# Antibody Fv substitutions against a MafI family immunity protein

Target, a MafI family immunity protein from Enterobacteriaceae: MDIKYKEIEAKLFELIDMLKTCFTQTELDEVIEFIKYNEYGLALDTVIDIIIEEDKKINNDILNMMIKLSNIMNLDSESLNKKMIAYIL

Starting Fv, numbered sequentially along each chain: VH: QVQLVQSGAEVKKPGASVKVSCKASGYTSTRYFIHWVRQAPGQGLEWMGWIYFSSGLTNYTQMFQGRVTMTRDTSISTAYMEVSRLRSDDTAVYYCARAAVILGSILGLDVWGKGTTVTVSS VL: QSALTQPPSASGSPGQSVTISCTGTSSNIGDDDDVSWYQQHPGKAPKLMIYEVSKRPSGVPDRFSGSKSGNTASLTVSGLQAEDEADYYCSSLGIDIEIVFGGGTKLTVL

Predicted structure:
């Protein structure tokens, strides 16, 4: 129905594919569970929380996808970028 | 052991506001929901909404039409629920309850507070 | 008025089995929807007995079981004991993590 929601879902699954290099399957399943319930903001928040809590290191491609998602969902991309600085390879 | 400790009973007049607190203890993560559920005397359970403790994101039932606000203070592990423009039919026991996210699944409401009785009378 | 329909009462004798139904629609109790069951004694908070249709939390005895068929979930309490006398509520977890409760069933142990 909503083309914007379909775009957000597609990009979230693309992000999940990129995160397979550093997230466990259980961690990815938690993100997917929020997508199942149409909680796309919570799905992105969960990615952020796992990176911080588990001290994950991410590349710039992952960060750029997270920022892109934040922008599409009208979330605070500056705050996201500040939180992720310590976790960039 | 995880516990939810709620603030004490409240007596209010119509048109006033009430703010109920729900303090979580024994929990090491912020990745959980606090749901608020009320129960009028002799009635069933009625879902009001949730707050996700990590982000502060909320979702409210439409029935309250902007009368409810849920917030949290992560520094003291406490969630709050405020109902404004109280009516006599808002008289109820108000529960907070936790839904944890464990092993990639969102659980049912596995931990409940004891409830806060709010009486609205003129 | 609840979107999930439960019988208002149920009864059984000690040692018997009782089944409580919870009927909804495909939008709240369909193939992919999670159902939970809560027990509530008078003056007490509800207690989670069953989640994800049929799973028991730690500490809930295996005489409590849950199932779902079509748009109807069922809670079965076997080997009834006096302390099982309580109100029982079903719930569904839906889109946007919204919860819908059934109207409740008062279980009497005769």
């Amino acid at each position: 129905m909503d083309i914007k929601y379909k775009e957000i879902e597609a990009k979230l699954f693309e992000l999940i594919d990129m995160l397979k290099t550093c997230f466990t399957q259980t961690e990815l399943d938690e993100v997917i569970e929020f997508i199942k319930y149409n909680e796309y903001g919570l799905a992105l928040d969960t990615v952020i929380d796992i990176i911080i809590e588990e001290d994950k290191k991410i590349n710039n491609d992952i960060l750029n996808m997270m920022i892109k998602l934040s922008n599409i969902m009208n979330l605070d991309s500056e705050s996201l970028n500040k939180k992720m600085i310590a976790y960039i390879l | 052991q995880v516990q939810l400790v709620q603030s004490g009973a409240e007596v209010k007049k119509p048109g006033a506001s009430v703010k109920v607190s729900c303090k979580a203890s024994g929990y090491t993560s912020t990745r959980y929901f606090i749901h608020w559920v009320r129960q009028a005397p002799g009635q069933g359970l009625e879902w009001m909404g949730w707050i996700y403790f990590s982000s502060g994101l909320t979702n409210y039932t439409q029935m309250f039409q902007g009368r409810v606000t849920m917030t949290r203070d992560t520094s003291i592990s406490t969630a709050y629920m405020e109902v404004s423009r109280l009516r006599s039919d808002d008289t109820a026991v108000y529960y907070c309850a936790r839904a944890a996210v464990i092993l990639g699944s969102i659980l049912g409401l596995d931990v409940w507070g004891k409830g806060t009785t709010v009486t609205v009378s003129s | 008025q609840s979107a999930l329909t439960q019988p208002p009462s149920a009864s059984g004798s000690p040692g018997q089995s009782v089944t409580i139904s919870c009927t909804g629609t495909s939008s709240n109790i369909g193939d992919d929807d999670d159902v939970s069951w809560y027990q509530q004694h008078p003056g007490k908070a509800p207690k989670l007995m069953i989640y994800e249709v049929s799973k028991r939390p730690s500490g809930v005895p295996d005489r409590f079981s849950g199932s779902k068929s079509g748009n109807t979930a069922s809670l079965t309490v076997s080997g009834l004991q006096a302390e099982d006398e309580a109100d029982y509520y079903c719930s569904s977890l839906g889109i946007d993590i919204e919860i819908v409760f059934g109207g409740g069933t008062k279980l009497t142990v005769l």

All structures and binding effects described here are computed predictions rather than measurements.

## Step 1

Is VL D34Y an upgrade?

Prediction: No, more of a sidegrade. In CDR-L1, VL D34 hydrogen-bonds to target Y37 but sits near the like-charged target E33. Tyrosine removes both the bond and the repulsion, and only grazes target E33, K36 and Y37. VH I106 also slips off target F34. Gains and losses may cancel, and the starting design remains the running best.

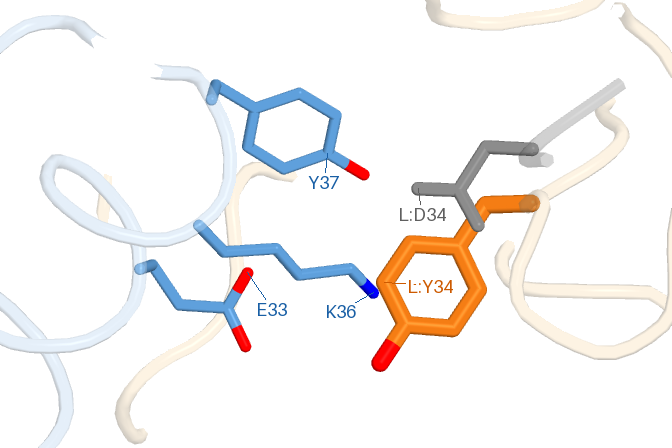
VL D34Y near target E33, K36 and Y37, with the old side chain gray, the new one orange and target residues blue. The close-ups each come from a single predicted structure, whose polar contacts are dashed; the text follows the consensus of the predictions, so the two can differ.

## Step 2

Is VH S105L/VL D96N expected to strengthen or weaken binding?

Prediction: Strengthen it. VL N96 in CDR-L3 keeps the backbone hydrogen bond to target Y37, and its neutral amide bonds to target E39, where aspartate had set negative charge against negative charge. VH position 105 in CDR-H3 only brushes target E33 with either side chain, while VL D32 gains a backbone hydrogen bond to target K36. Charge relief is a plausible explanation, though neither substitution is tested alone. Both enter the running best.

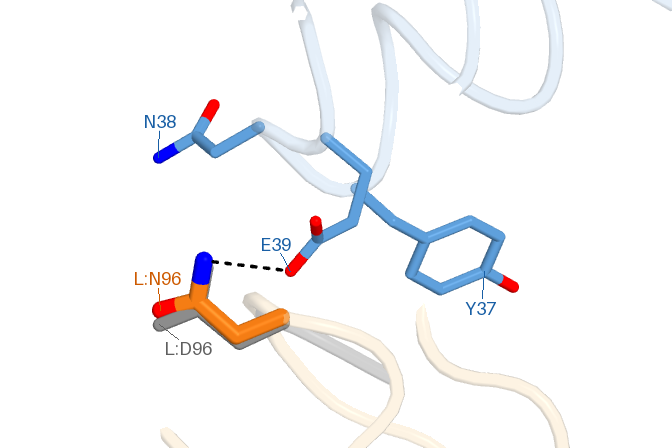
VL D96N beside target Y37, N38 and E39.

## Step 3

In terms of binding, is VL D32S an improvement or a regression over the running best?

Prediction: Neither; it performs on par. The backbone hydrogen bond from this CDR-L1 position to target K36 disappears, and serine finds no lasting contact. That bond seems to contribute little. The running best is unchanged.

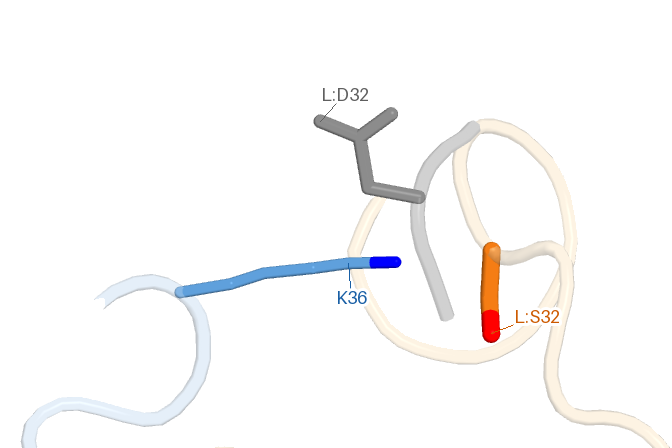
VL D32S with target K36.

## Step 4

Is VH L57R an upgrade?

Prediction: Yes, an upgrade. The CDR-H2 leucine rests only on target L42. Arginine keeps that contact, extends to target G41, D45 and L75, and forms a salt bridge with D45. VH S55 now also packs against and hydrogen-bonds to target D45, and VH L103 meets target T26. A long nonpolar stem with a positive tip appears to suit a spot where hydrophobic and acidic residues adjoin. VH R57 is carried forward.

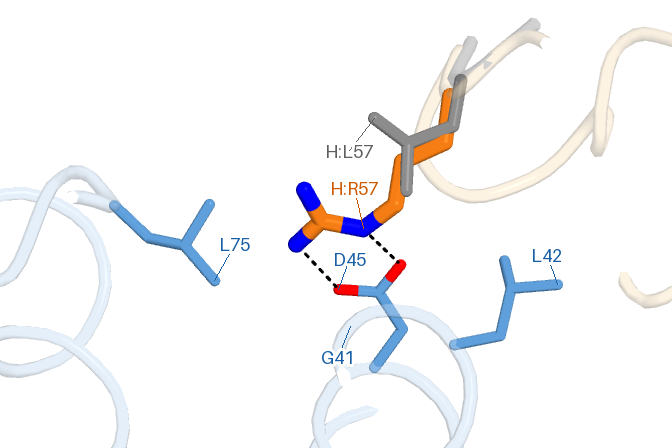
VH L57R among target G41, L42, D45 and L75.

## Step 5

Is VL I95L/I97D expected to strengthen or weaken binding?

Prediction: Weaken it greatly. In CDR-L3, VL I95 lies against target Y37 and N38, and VL I97 against target F34, Y37 and E39. The leucine holds no lasting contact, while the aspartate gives up the packing and brings negative charge near target E39. VH W50 also loses target E39 and L42. New CDR-H1 hydrogen bonds to target E53 apparently cannot replace so much nonpolar contact. The pair is discarded.

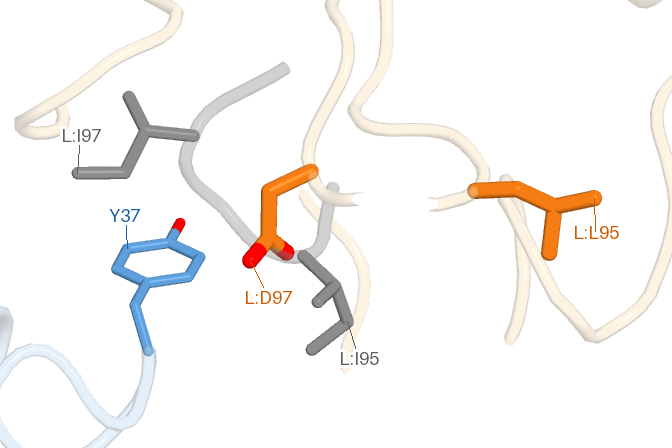
VL I95L/I97D near target Y37, with the previous binder overlaid on the new pose.

## Step 6

For binding, is VH I106H an improvement or a regression?

Prediction: Neither; it is about level with the running best. The CDR-H3 isoleucine packs against target E33, F34 and Y37, whereas histidine only skims E33 and Y37. The contacts do not explain why this loss costs so little. The running best keeps isoleucine.

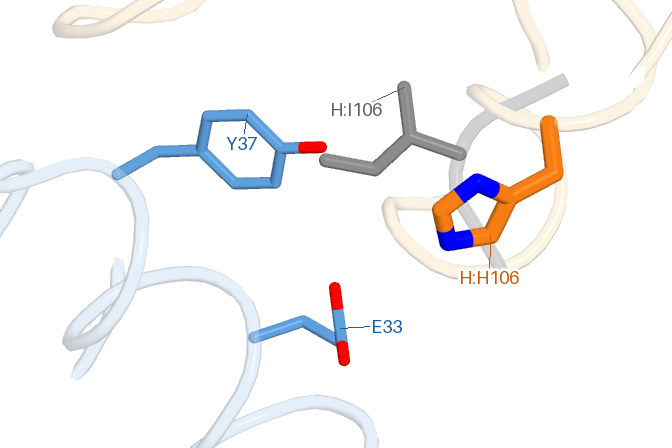
VH I106H near target E33 and Y37, with the previous binder overlaid on the new pose.

## Step 7

Is VH R57N/V101K/L103N an upgrade?

Prediction: No, a downgrade. The shorter, neutral VH N57 retains only target L42, and both the salt bridge and the VH S55 contacts with target D45 vanish. In CDR-H3, VH K101 trades packing on target E30 and F34 for a salt bridge to E30, while VH N103 hardly reaches target T26. The new charge pair seems too little compensation, although the cost cannot be assigned to one substitution. None is kept.

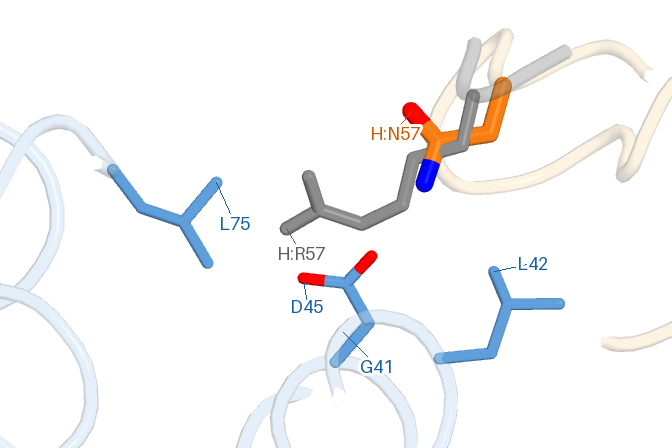
VH R57N with target G41, L42, D45 and L75.

## Step 8

Is VH S55N/VH L107H/VL N96S expected to strengthen or weaken binding?

Prediction: Weaken it. VH N55 still hydrogen-bonds to target D45 but no longer packs against it. VH H107 bonds to target E33, where leucine had no stable contact. VL S96 keeps the backbone bond to target Y37 but loses the bond to target E39. Meanwhile, VH R57 switches its salt bridge from target D45 to E39. The looser hold on target D45 may outweigh the additions, and the running best stands.

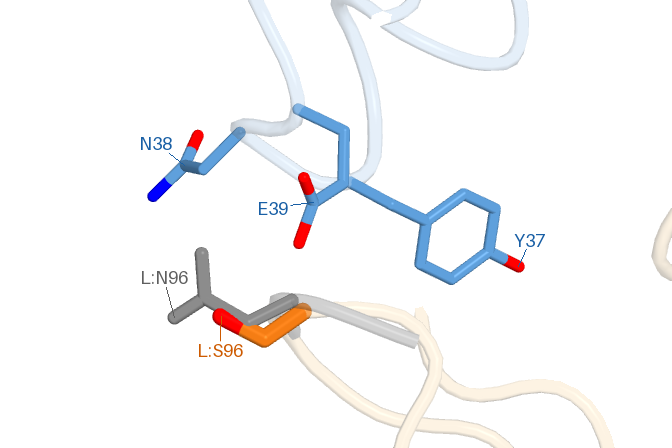
VL N96S beside target Y37, N38 and E39.

## Step 9

Is VH R57L/VH L107Q/VL N96D an improvement or a regression in binding?

Prediction: A regression. VH L57 touches only target L42, and VH S55 again lets go of target D45. VL D96 restores the like-charge approach to target E39. VH position 107 makes no lasting contact before or after. Undoing substitutions from steps 2 and 4 probably explains the decline, despite a new backbone bond from VH I106 to target E33. The variant is dropped.

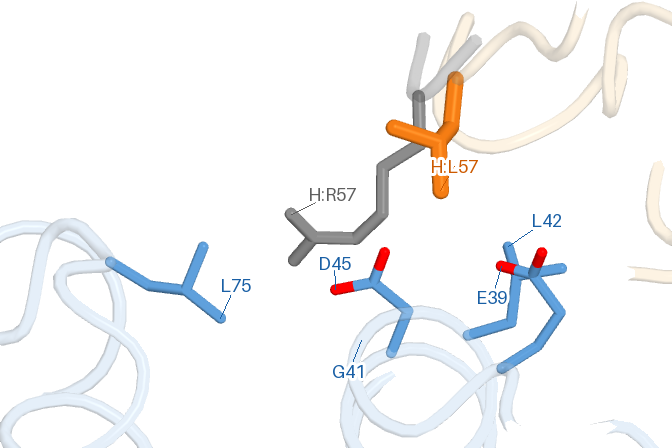
VH R57L with target E39, G41, L42, D45 and L75.

## Step 10

Is VH Y52L/VH S54P/VL L93G an upgrade?

Prediction: No, a severe downgrade. In the running best, VH Y52 packs against target F34 and L42, VH S54 hydrogen-bonds to target D49, and VL L93 leans on target Y37. The variant cannot be placed reliably on the target, so its contacts are unknown. Losing an aromatic ring, a hydroxyl donor and a nonpolar side chain could each contribute, and proline may distort CDR-H2. Nothing is carried forward.

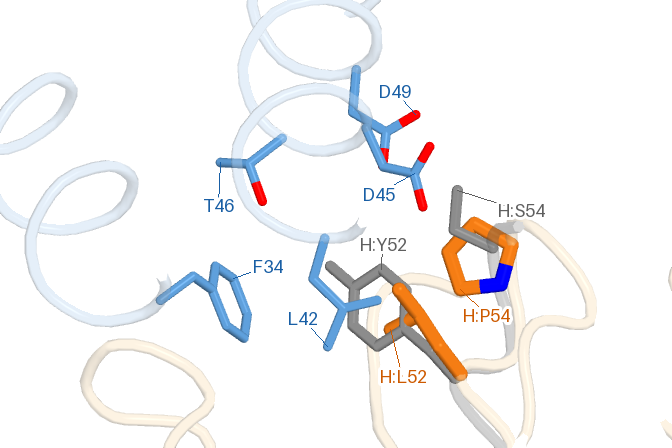
VH Y52L/S54P overlaid on the earlier design's pose, with target F34, L42, D45, T46 and D49.

## Step 11

Is VH I106H/VL D32R/VL D34Y expected to strengthen or weaken binding?

Prediction: Strengthen it. VH H106 gives up isoleucine's contacts, but VL Y34 packs against target E33 and Y37 and hydrogen-bonds to E33, where aspartate only grazed Y37. VL position 32 shifts from brushing target K36 to brushing Y37. VH L105 settles onto target E33 and VH Y52 bonds to target D49, although VH V101 leaves target E30.

VL D34Y and VH I106H each made little difference alone in earlier designs. Together, they may let tyrosine take over surface that isoleucine vacates, and removing negative charge from CDR-L1 may also suit this acidic face. No single substitution can claim the gain. All three enter the running best.

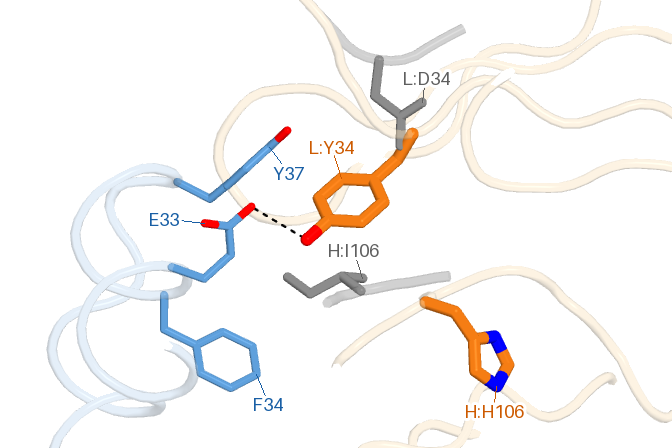
VH I106H and VL D34Y with target E33, F34 and Y37.

## Step 12

In terms of binding, is VL I99F an improvement or a regression?

Prediction: A regression. Neither side chain at this CDR-L3 position has a stable target contact, yet VL Y34 stops packing against target E33. The bulkier ring may disturb neighboring loops and so act indirectly. VL I99 stays.

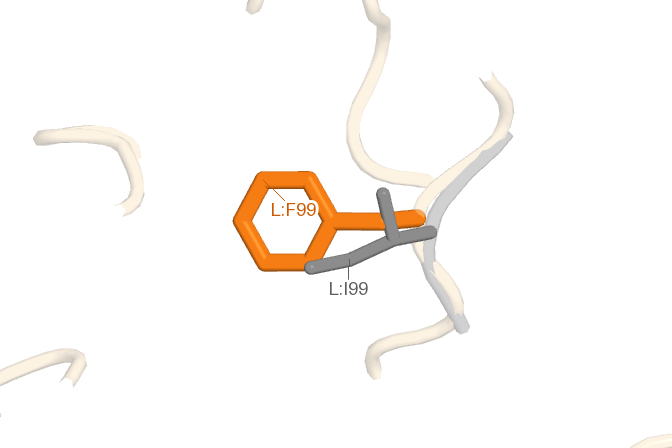
VL I99F, with no target residue close enough to be drawn.

## Step 13

Is VH S29W/VH F33T/VL I97L an upgrade?

Prediction: No, a steep downgrade. In CDR-H1, VH S29 hydrogen-bonds to target E53 and VH F33 packs against target F34 and L42; neither replacement holds a contact. VL L97 preserves isoleucine's packing on target F34 and Y37 and adds E39. This points toward the heavy-chain substitutions, perhaps the loss of a ring from the hydrophobic patch, without isolating either. All are discarded.

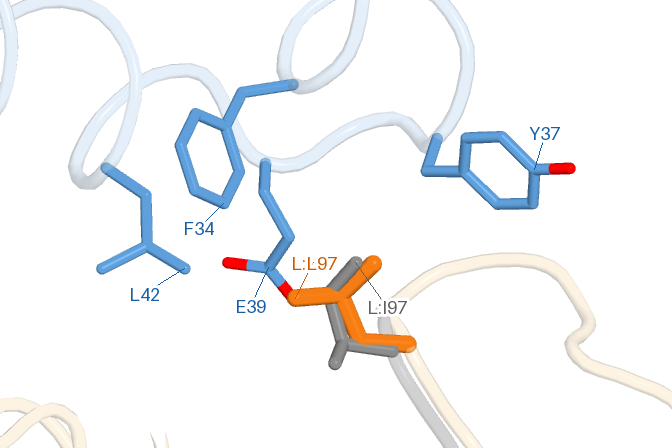
VL I97L among target F34, Y37, E39 and L42.

## Step 14

Is VH Y52H expected to strengthen or weaken binding?

Prediction: Weaken it sharply. Histidine still rests on target L42 but lacks tyrosine's hydrogen bond to target D49. The VH S55 bond to target D45 and the VL Y34 packing on target E33 also go, despite new CDR-H1 contacts with target I50 and E53. Tyrosine's larger ring and far-reaching hydroxyl seem to fit this boundary between nonpolar and acidic surface. It remains in the running best.

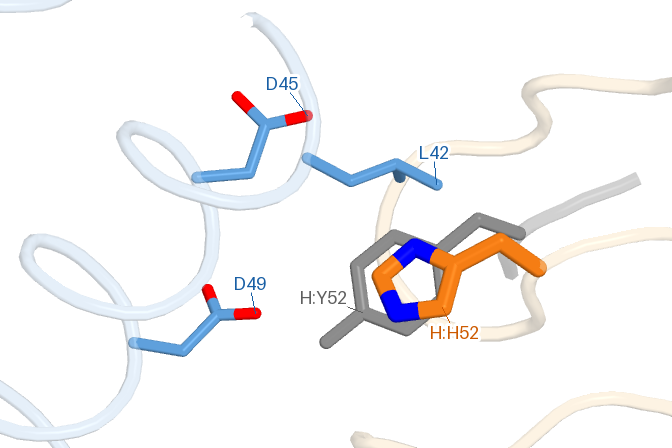
VH Y52H with target L42, D45 and D49.

## Step 15

Is VH I102S/VL I99F an improvement or a regression in binding?

Prediction: A regression. Serine loses the faint touch that VH I102 in CDR-H3 has on target E30, and VL F99 again stays clear of the target. VH L105 gains target Y37, but the VH Y52 bond to target D49 and the VL Y34 packing on target E33 disappear. Step 12 suggests that VL I99F could account for the decline by itself. Neither is kept.

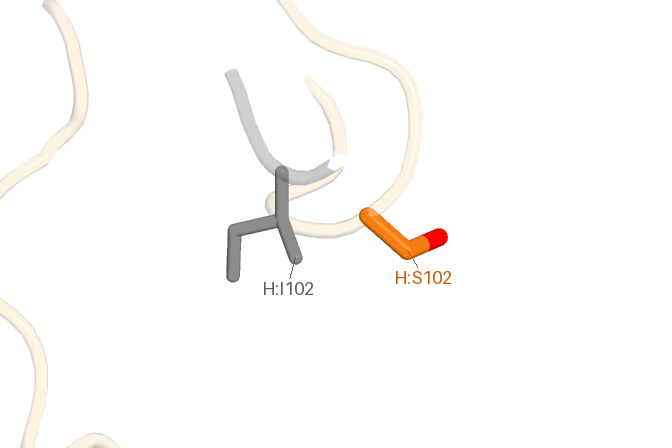
VH I102S, with the previous binder overlaid on the new pose and no target residue close enough to be drawn.

## Step 16

Is VH S54K/VL I97Y an upgrade?

Prediction: No, a major downgrade. The substitutions replace a serine bonded to target D49 and an isoleucine nestled against target F34 and Y37. No dependable pose emerges, so the cause is uncertain. Lysine complements aspartate in charge, but either new side chain may be too large for its site. The running best is unchanged.

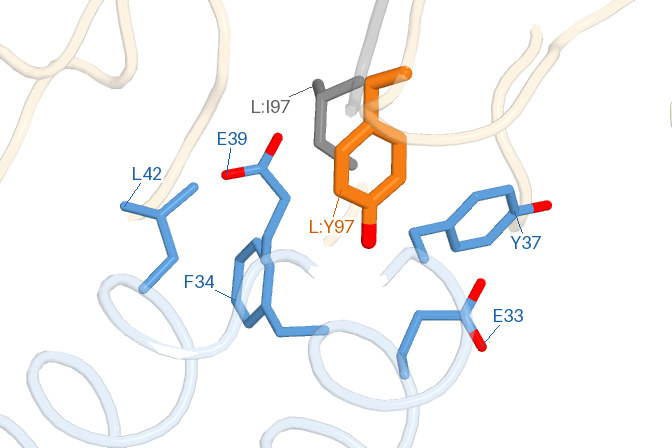
VL I97Y with target E33, F34, Y37, E39 and L42.

## Step 17

Is VH S55Y/VL G94R expected to strengthen or weaken binding?

Prediction: Weaken it substantially. VH Y55 packs against target D45 and D49, but its hydrogen bond goes to D49, whereas serine's went to D45. VH Y52 loses its own bond to target D49, and VH R31 loses packing on target E53. VL position 94 only skims target Y37 either way. Tyrosine may crowd the CDR-H2 network, or CDR-L3 may need glycine's flexibility. Both substitutions are dropped.

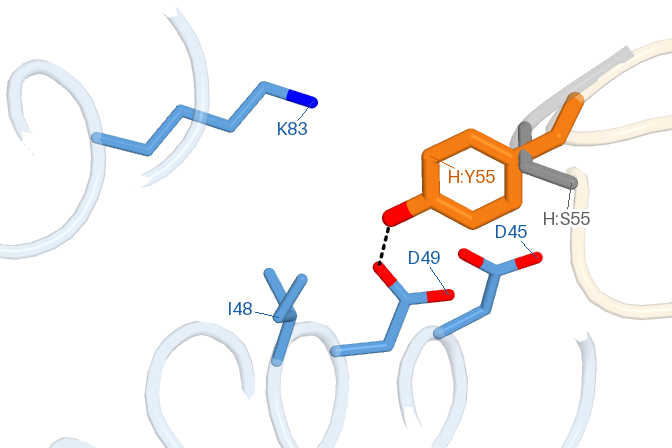
VH S55Y with target D45, I48, D49 and K83.

## Step 18

For binding, is VL L93N an improvement or a regression?

Prediction: A large regression. The CDR-L3 leucine packs against target Y37, while the similarly sized but polar asparagine makes no lasting contact. VL Y34 also loses its packing on target E33, and a new contact between VH L105 and target Y37 does not make up the difference. The target's ring appears to need a nonpolar partner here, so VL L93 stays.

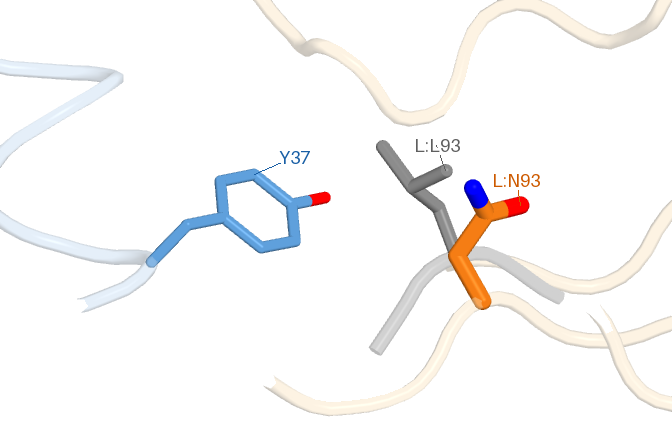
VL L93N beside target Y37.

## The resulting design

The overall best comes from step 11 and carries VH L57R/S105L/I106H and VL D32R/D34Y/D96N. It is predicted to bind far better than the starting design, with a confidently modelled interface.

Final sequence: VH: QVQLVQSGAEVKKPGASVKVSCKASGYTSTRYFIHWVRQAPGQGLEWMGWIYFSSGRTNYTQMFQGRVTMTRDTSISTAYMEVSRLRSDDTAVYYCARAAVILGLHLGLDVWGKGTTVTVSS VL: QSALTQPPSASGSPGQSVTISCTGTSSNIGDRDYVSWYQQHPGKAPKLMIYEVSKRPSGVPDRFSGSKSGNTASLTVSGLQAEDEADYYCSSLGINIEIVFGGGTKLTVL

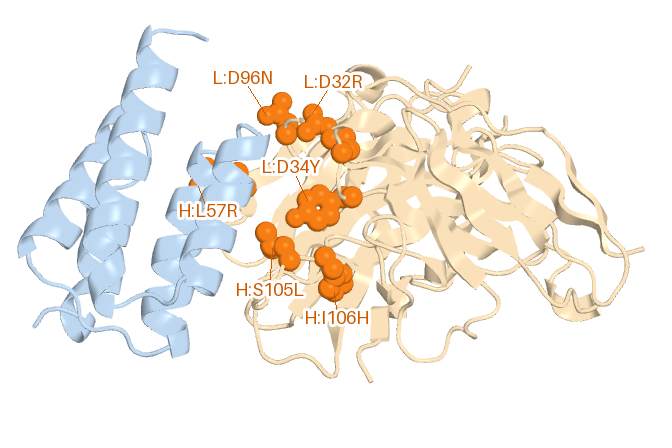
The whole final complex, with the target pale blue, the binder pale orange and side chains that differ from the start as orange spheres.

## What this target wants from a binder

The predictions favor nonpolar cover for target F34, Y37 and L42. Aromatic side chains supply it at VH F33, W50 and Y52 and at VL Y34, alongside aliphatic ones at VH V101 and L105 and VL L93, I95 and I97. Substitutions made singly support VH Y52 and VL L93 most directly.

Around that patch, the predictions favor positive charges and hydrogen-bond donors facing the target's acids. VH R57 pairs with target D45, and VH R31 with target E30 and E53. Small serines at VH positions 29, 54 and 55 bond to target E53, D49 and D45 respectively, while the hydroxyls of VH Y52 and VL Y34 suit target D49 and E33. Neutral VL N96 holds the backbone of target Y37 without repelling target E39.

The predictions disfavor acidic side chains near target E39, polar replacements for the leucine on target Y37, a shorter, neutral residue in place of VH R57, and added bulk at VL position 99. Variants that enlarge the interface serines also fare poorly, though always alongside other substitutions.